Engineer: The target is AFG2-interacting ribosome maturation factor, from Anura: MSEKPAFVSVQQSLRKSFDAIEPLHEEWNNTLLECNPHLTSLSNLAEQLQACQRVLFKKTPLSSFINLQEHLRFKLQAAMEFNLEILNQKLSTLQRIRDSVSQVVGSVLYMYETSIEKIGLEAILERSSLCPSIADMLEWLQDIEKHYRNQYLQRKLLLQVCGGHLSDIQALPQSWAKQRDAASSKQQHVEDILLSVSFFRMST

The starting minibinder is: MSRKREGGWRWTEEELERIVDKVEAIFSELLDAEGVSPYDKRQILELLREYAREKLRAGAKPDLA

The predicted pose of the binder on its target:
């Protein structure tokens, strides 16, 4: 029975997990940036559709011959549906990233749980000036998983209002930015974790 | 000179453009009454002009009297 191979195995599992999470974090941020033009387009189109709905054709030369109001409504609704479909595709990408993070974190926690008796609590808690403890890094992985789980849920809920009133759709860019700002400290925490583990990741 | 043909009217390009301008002017006044922003108005009117040209080239004869 050897304590050193189990300890090294947990360390390598931690390195592998942070190596996997860093590109997922980068993809998450890029995917959110790609949403912004579609949120803006959707908001503008909802405003345009509301304007067309406010125009009431009681007795105009245009109302019966060209069918213009009906056509404008159709074109604007189709453009809104196009942008919403793209946003739903981005949401699916965010969901995949969340699930990938959860799978990575779950694997490390399983390795830890099956190894703790061989390693011992004192070794798990040990820190050095350059390396966080195994306990620190496990806690940080759980913080990262919780962050992505919560952020995905909040973004999904915001997009569900797109089946509702046009005024909610018009406000969507502002609601999206408000959620980003509310999550800014936890986003910074994730980035601080990734910086804090940089030396650990490079070491043998 | 425009003439009625089987399936609709045949407009010259000058006639077509004058009709499109009149359609736009009517709808622009309706949008102004609703307080529509200049950006939104341009976007809506661009769709409207495209549709009007399509219908007129297909032989439509609007009653703009």
């Amino acid at each position: 029975m050897s304590e050193k191979p189990a300890f090294v195995s947990v360390q390598q599992s931690l390195r592998k997990s942070f190596d996997a999470i860093e590109p997922l974090h980068e993809e998450w941020n890029n995917t959110l940036l790609e949403c912004n033009p579609h949120l803006t387009s959707l908001s503008n189109l909802a405003e345009q559709l509301q304007a067309c709905q406010r125009v009431l054709f009681k007795k105009t030369p245009l109302s019966s011959f060209i069918n213009l109001q009906e056509h404008l409504r159709f074109k604007l609704q189709a453009a809104m549906e196009f942008n919403l479909e793209i946003l739903n595709q981005k949401l699916s990408t965010l969901q995949r990233i969340r699930d990938s993070v959860s799978q990575v974190v779950g694997s490390v926690l399983y390795m830890y749980e099956t190894s703790i008796e061989k390693i011992g609590l004192e070794a798990i808690l040990e820190r050095s000036s350059l390396c966080p403890s195994i306990a620190d890094m496990l806690e940080w992985l759980q913080d990262i998983e919780k962050h992505y789980r919560n952020q995905y849920l909040q973004r999904k809920l915001l997009l569900q209002v797109c089946g509702g009133h046009l005024s909610d759709i018009q406000a969507l860019p502002q609601s999206w930015a408000k959620q980003r700002d509310a999550a800014s400290s936890k986003q910074q925490h994730v980035e601080d974790i990734l910086l804090s583990v940089s030396f650990f990741r490079m070491s043998t | 000179m425009s003439r009625k043909r089987e399936g609709g009217w045949r407009w010259t390009e000058e006639e077509l453009e004058r009709i499109v301008d009149k359609v736009e002017a009517i709808f622009s006044e309706l949008l102004d009454a609703e307080g529509v922003s200049p950006y939104d108005k341009r976007q809506i009117l661009e769709l409207l002009r495209e549709y009007a040209r399509e219908k007129l080239r297909a032989g439509a004869k609007p009653d703009l009297a």

Analyst: Every structure and outcome here is computed rather than measured, with designs judged at their predicted interface.

Engineer: The first candidate changes binder aspartate 40 to glutamate. The aspartate, in helix 2, hydrogen bonds to target Gln48 and lies against the similarly charged Glu47. What happens?

Analyst: It is a far poorer predicted binder than the start, with no reliable placement on the target. A longer side chain may disrupt the hydrogen bond while keeping the repulsion.

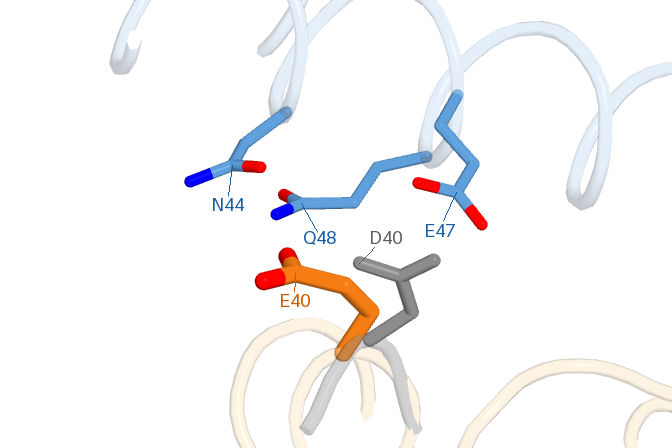
Aspartate 40 (gray) to glutamate (orange), overlaid on the earlier pose, with target Asn44, Glu47 and Gln48 in blue. These views use one predicted model apiece and draw its polar contacts as dashes; the text counts only contacts that most of the models share.

Engineer: Binder Gln43 also rests against target Gln48. What about glutamine 43 to leucine?

Analyst: That gives a poorer predicted binder. Leucine only grazes target Leu45, Gln48 and Leu76, so it probably fails to replace the glutamine's packing.

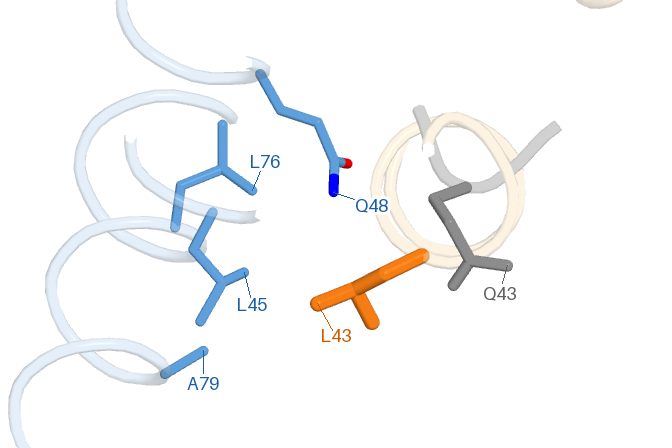
Glutamine 43 to leucine, with target Leu45, Gln48 and Leu76.

Engineer: And lysine 61 to leucine, at a binder loop position with no consistent target contact?

Analyst: The candidate is a poorer predicted binder. Leucine finds no lasting contact either, so the contacts don't explain the loss.

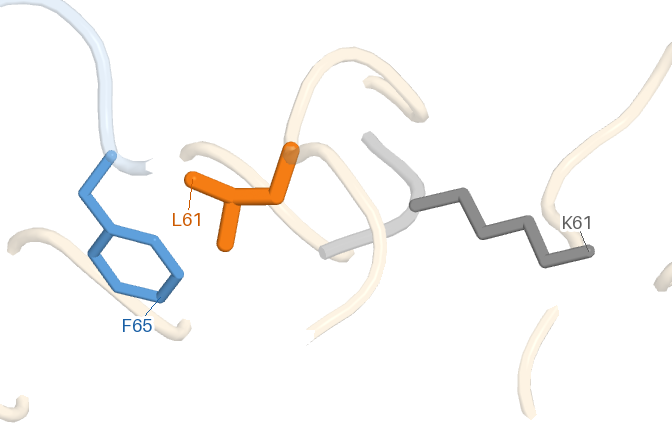
Lysine 61 to leucine near target Phe65, with the old binder overlaid on the new pose.

Engineer: In that loop, binder Leu64 leans on target Pro61. How does leucine 64 to glutamine fare?

Analyst: It makes a much poorer predicted binder, whose docking is uncertain. A polar amide is probably a weak substitute for leucine against the nonpolar proline ring.

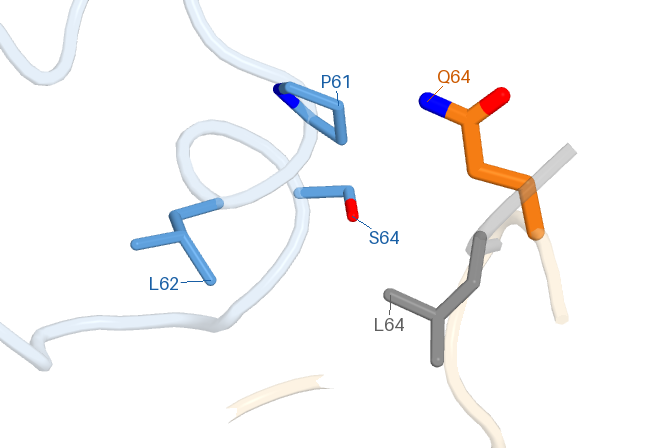
Leucine 64 to glutamine, with target Pro61, Leu62 and Ser64.

Engineer: Between the binder's helices, Val36 just brushes target Ala51 and Arg54. What does valine 36 to phenylalanine do?

Analyst: The result is a far poorer predicted binder. No dependable complex emerges, perhaps because the ring needs more room than this turn offers.

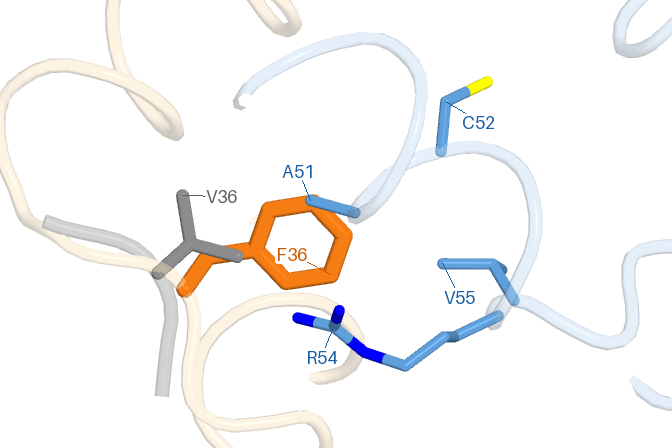
Valine 36 to phenylalanine, with target Ala51, Cys52, Arg54 and Val55.

Engineer: What about tyrosine 39 to methionine, where the binder's ring lies against target Asn44?

Analyst: This is a poorer predicted binder. Methionine keeps no regular contact, suggesting that a flat ring covers that asparagine better than a flexible chain does.

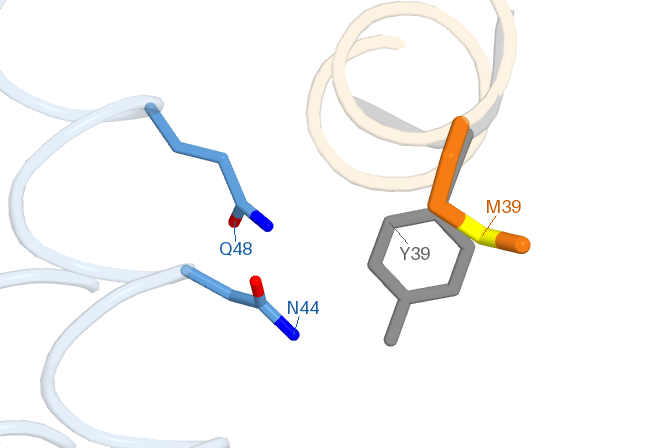
Tyrosine 39 to methionine, with target Asn44 and Gln48.

Engineer: Binder loop residue Asp63 hardly reaches target Pro61. Does aspartate 63 to lysine matter?

Analyst: It is a comparable predicted binder, so the start remains the current lead. A backbone hydrogen bond to target Ser64 appears, but brings no clear net gain.

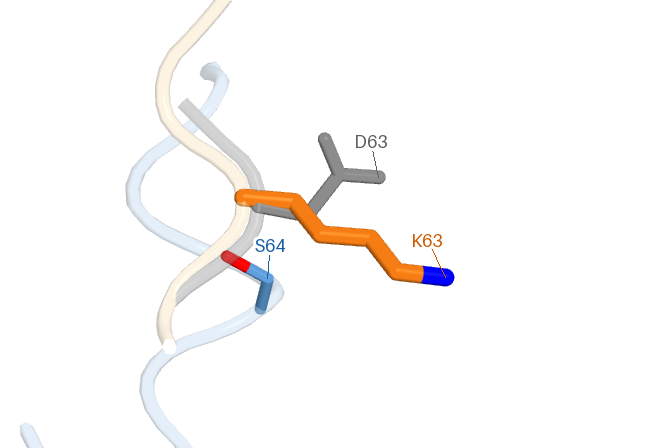
Aspartate 63 to lysine, with target Ser64.

Engineer: And at the same lightly touching position, aspartate 63 to tyrosine?

Analyst: That one is a poorer predicted binder. It also forms the backbone hydrogen bond and rests against target Ser64, so the contacts leave the decline unexplained.

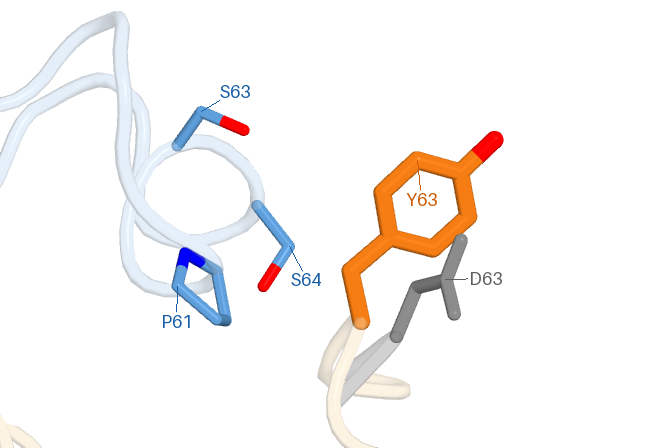
Aspartate 63 to tyrosine, with target Pro61, Ser63 and Ser64.

Engineer: In helix 2, binder Leu47 packs against target Lys75 and Leu76. What follows from leucine 47 to lysine?

Analyst: A much poorer predicted binder, with no trustworthy bound arrangement. The mutation likely sacrifices hydrophobic packing while putting a positive charge beside the target's lysine.

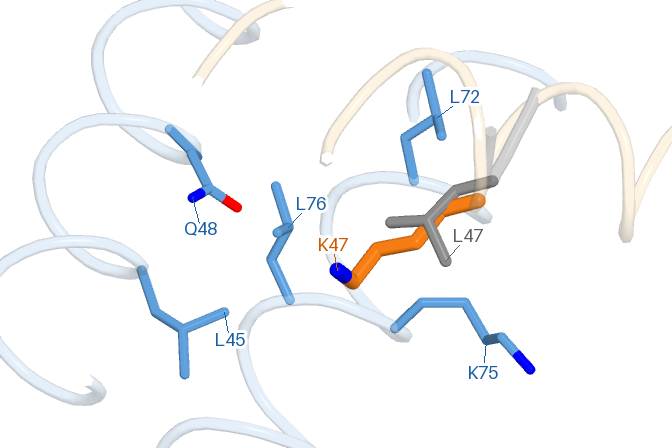
Leucine 47 to lysine, with target Leu72, Lys75 and Leu76.

Engineer: Binder Ala60, in the loop, has no stable partner on the target. How about alanine 60 to isoleucine?

Analyst: As a predicted binder it is about level with the current lead, and alanine stays. Isoleucine reaches target Phe65, but that contact apparently adds little.

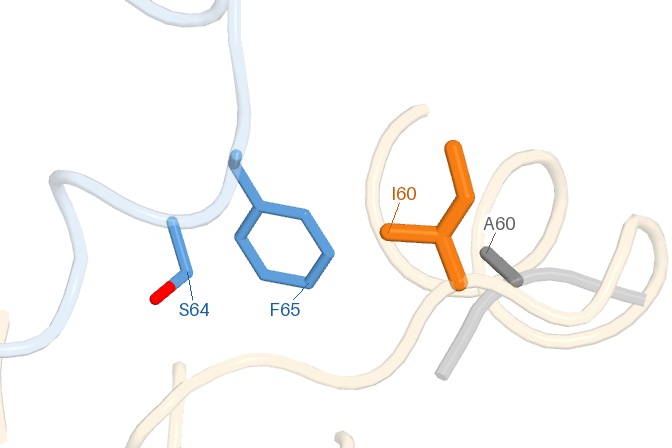
Alanine 60 to isoleucine, with target Ser64 and Phe65.

Engineer: Binder Lys61 has no stable partner either. What does lysine 61 to glutamate give?

Analyst: A poorer predicted binder, still without a persistent contact there. Since leucine also does worse, lysine may help the loop's shape or the binder's charge balance, though the contacts cannot say.

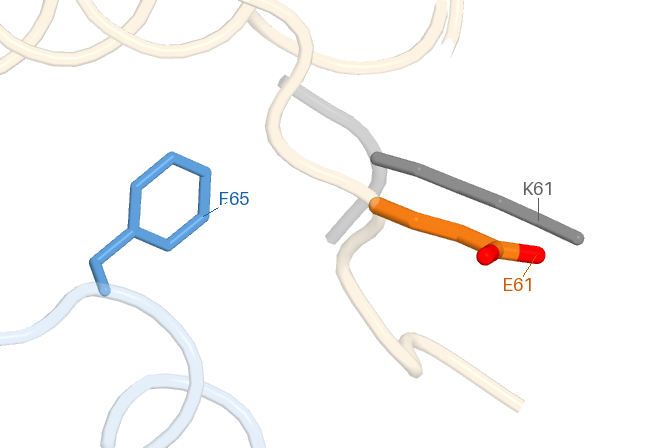
Lysine 61 to glutamate, with target Phe65.

Engineer: Binder Ile44, in helix 2, sits against target Gln48 and Cys52. What about isoleucine 44 to leucine?

Analyst: It is a far better predicted binder and becomes the current lead. Leucine keeps those contacts and adds target Leu76, probably because branching farther from the backbone fits this space better. Elsewhere, binder Asp63 gains a backbone hydrogen bond to target Ser64, while binder Val23 loses contact with target Leu62.

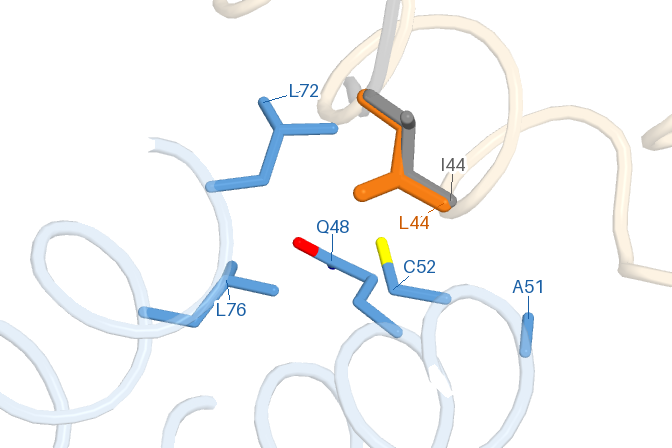
Isoleucine 44 to leucine, with target Gln48, Cys52 and Leu76.

Engineer: With binder Leu44 carried forward, how does leucine 64 to phenylalanine fare at the contact with target Pro61?

Analyst: Against the current lead, it is a poorer predicted binder. The ring touches target Pro61 and Phe65, but binder Leu47 loses the current lead's contact with target Leu72. The extra bulk may shift how the binder sits.

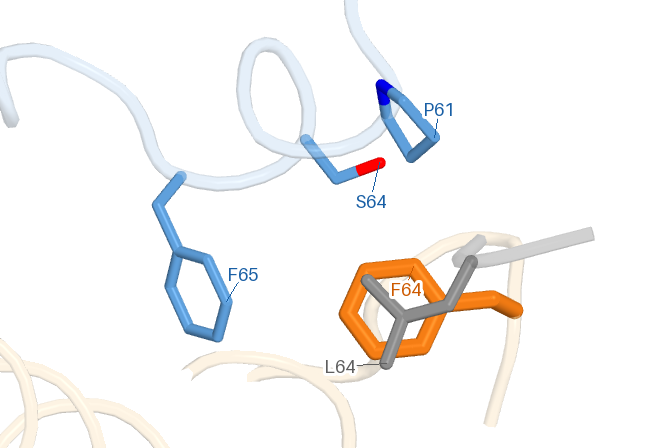
Leucine 64 to phenylalanine, with target Pro61, Ser64 and Phe65.

Engineer: In the current lead, binder Leu47 meets target Leu72, Lys75 and Leu76. And leucine 47 to asparagine?

Analyst: That yields a far poorer predicted binder. Asparagine only skims those leucines, and a new salt bridge from binder Glu50 to target Lys75 does not compensate. Together with the lysine candidate, this suggests the position needs hydrophobic packing.

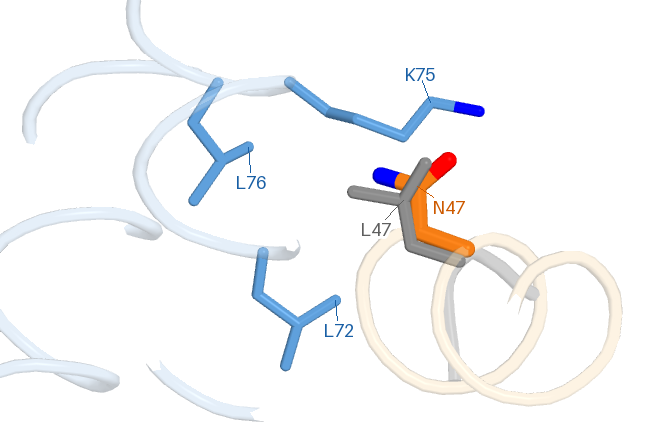
Leucine 47 to asparagine, with target Leu72, Lys75 and Leu76.

Engineer: Binder Asp40 still touches and hydrogen bonds to target Gln48, close to the negative Glu47. What does aspartate 40 to asparagine do?

Analyst: This candidate is a better predicted binder and takes over as the current lead. Asparagine rests against and hydrogen bonds to target Asn44, Glu47 and Gln48. Unlike glutamate, it keeps aspartate's length, drops the charge and donates hydrogen bonds, which likely explains the gain. Binder Ser37 adds a backbone hydrogen bond to target Glu47, although binder Leu44 and Leu47 lose target Leu76 and Lys75, respectively.

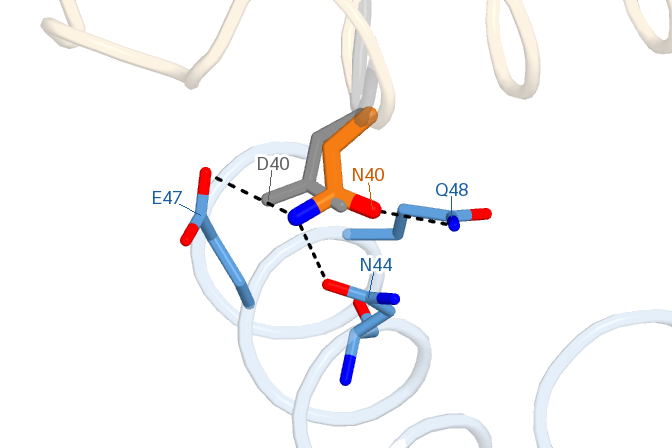
Aspartate 40 to asparagine, with target Asn44, Glu47 and Gln48.

Engineer: Which design is best overall?

Analyst: The one combining isoleucine 44 to leucine with aspartate 40 to asparagine. It is a far better predicted binder than the start, with a confidently modelled interface.

Its sequence is: MSRKREGGWRWTEEELERIVDKVEAIFSELLDAEGVSPYNKRQLLELLREYAREKLRAGAKPDLA

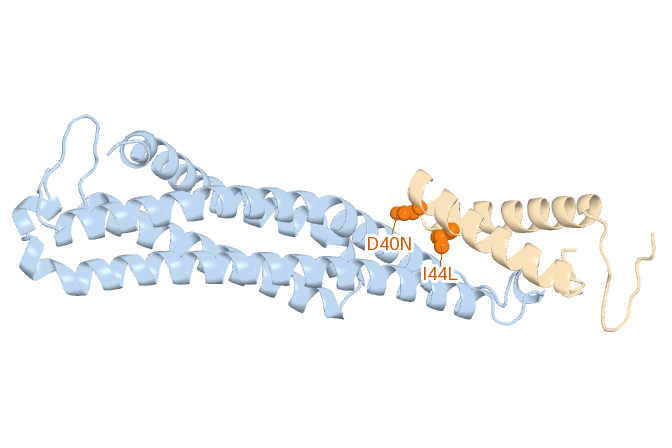
The final complex, with the target pale blue, the binder pale orange, and the mutated Asn40 and Leu44 side chains as orange spheres.

Engineer: What does this target want from a binder?

Analyst: The predictions favor a short, neutral amide at binder position 40, facing target Asn44, Glu47 and Gln48. They favor leucines at binder position 44, against target Gln48 and Cys52; at 47, against target Leu72 and Leu76; and at 64, against target Pro61. They also favor keeping binder Val36, Tyr39, Gln43 and Lys61.

Binder Ile26, Phe27, Leu30, Leu48 and Tyr51 cover a largely nonpolar target surface that includes Val55, Phe57, Leu62, Phe65 and Leu68, though no candidate tests alternatives there.

On the binder, the predictions argue against negative charge at 40, polar side chains at 47 or 64, and aromatic rings at 36, 63 or 64. An added contact alone does not ensure a better predicted binder.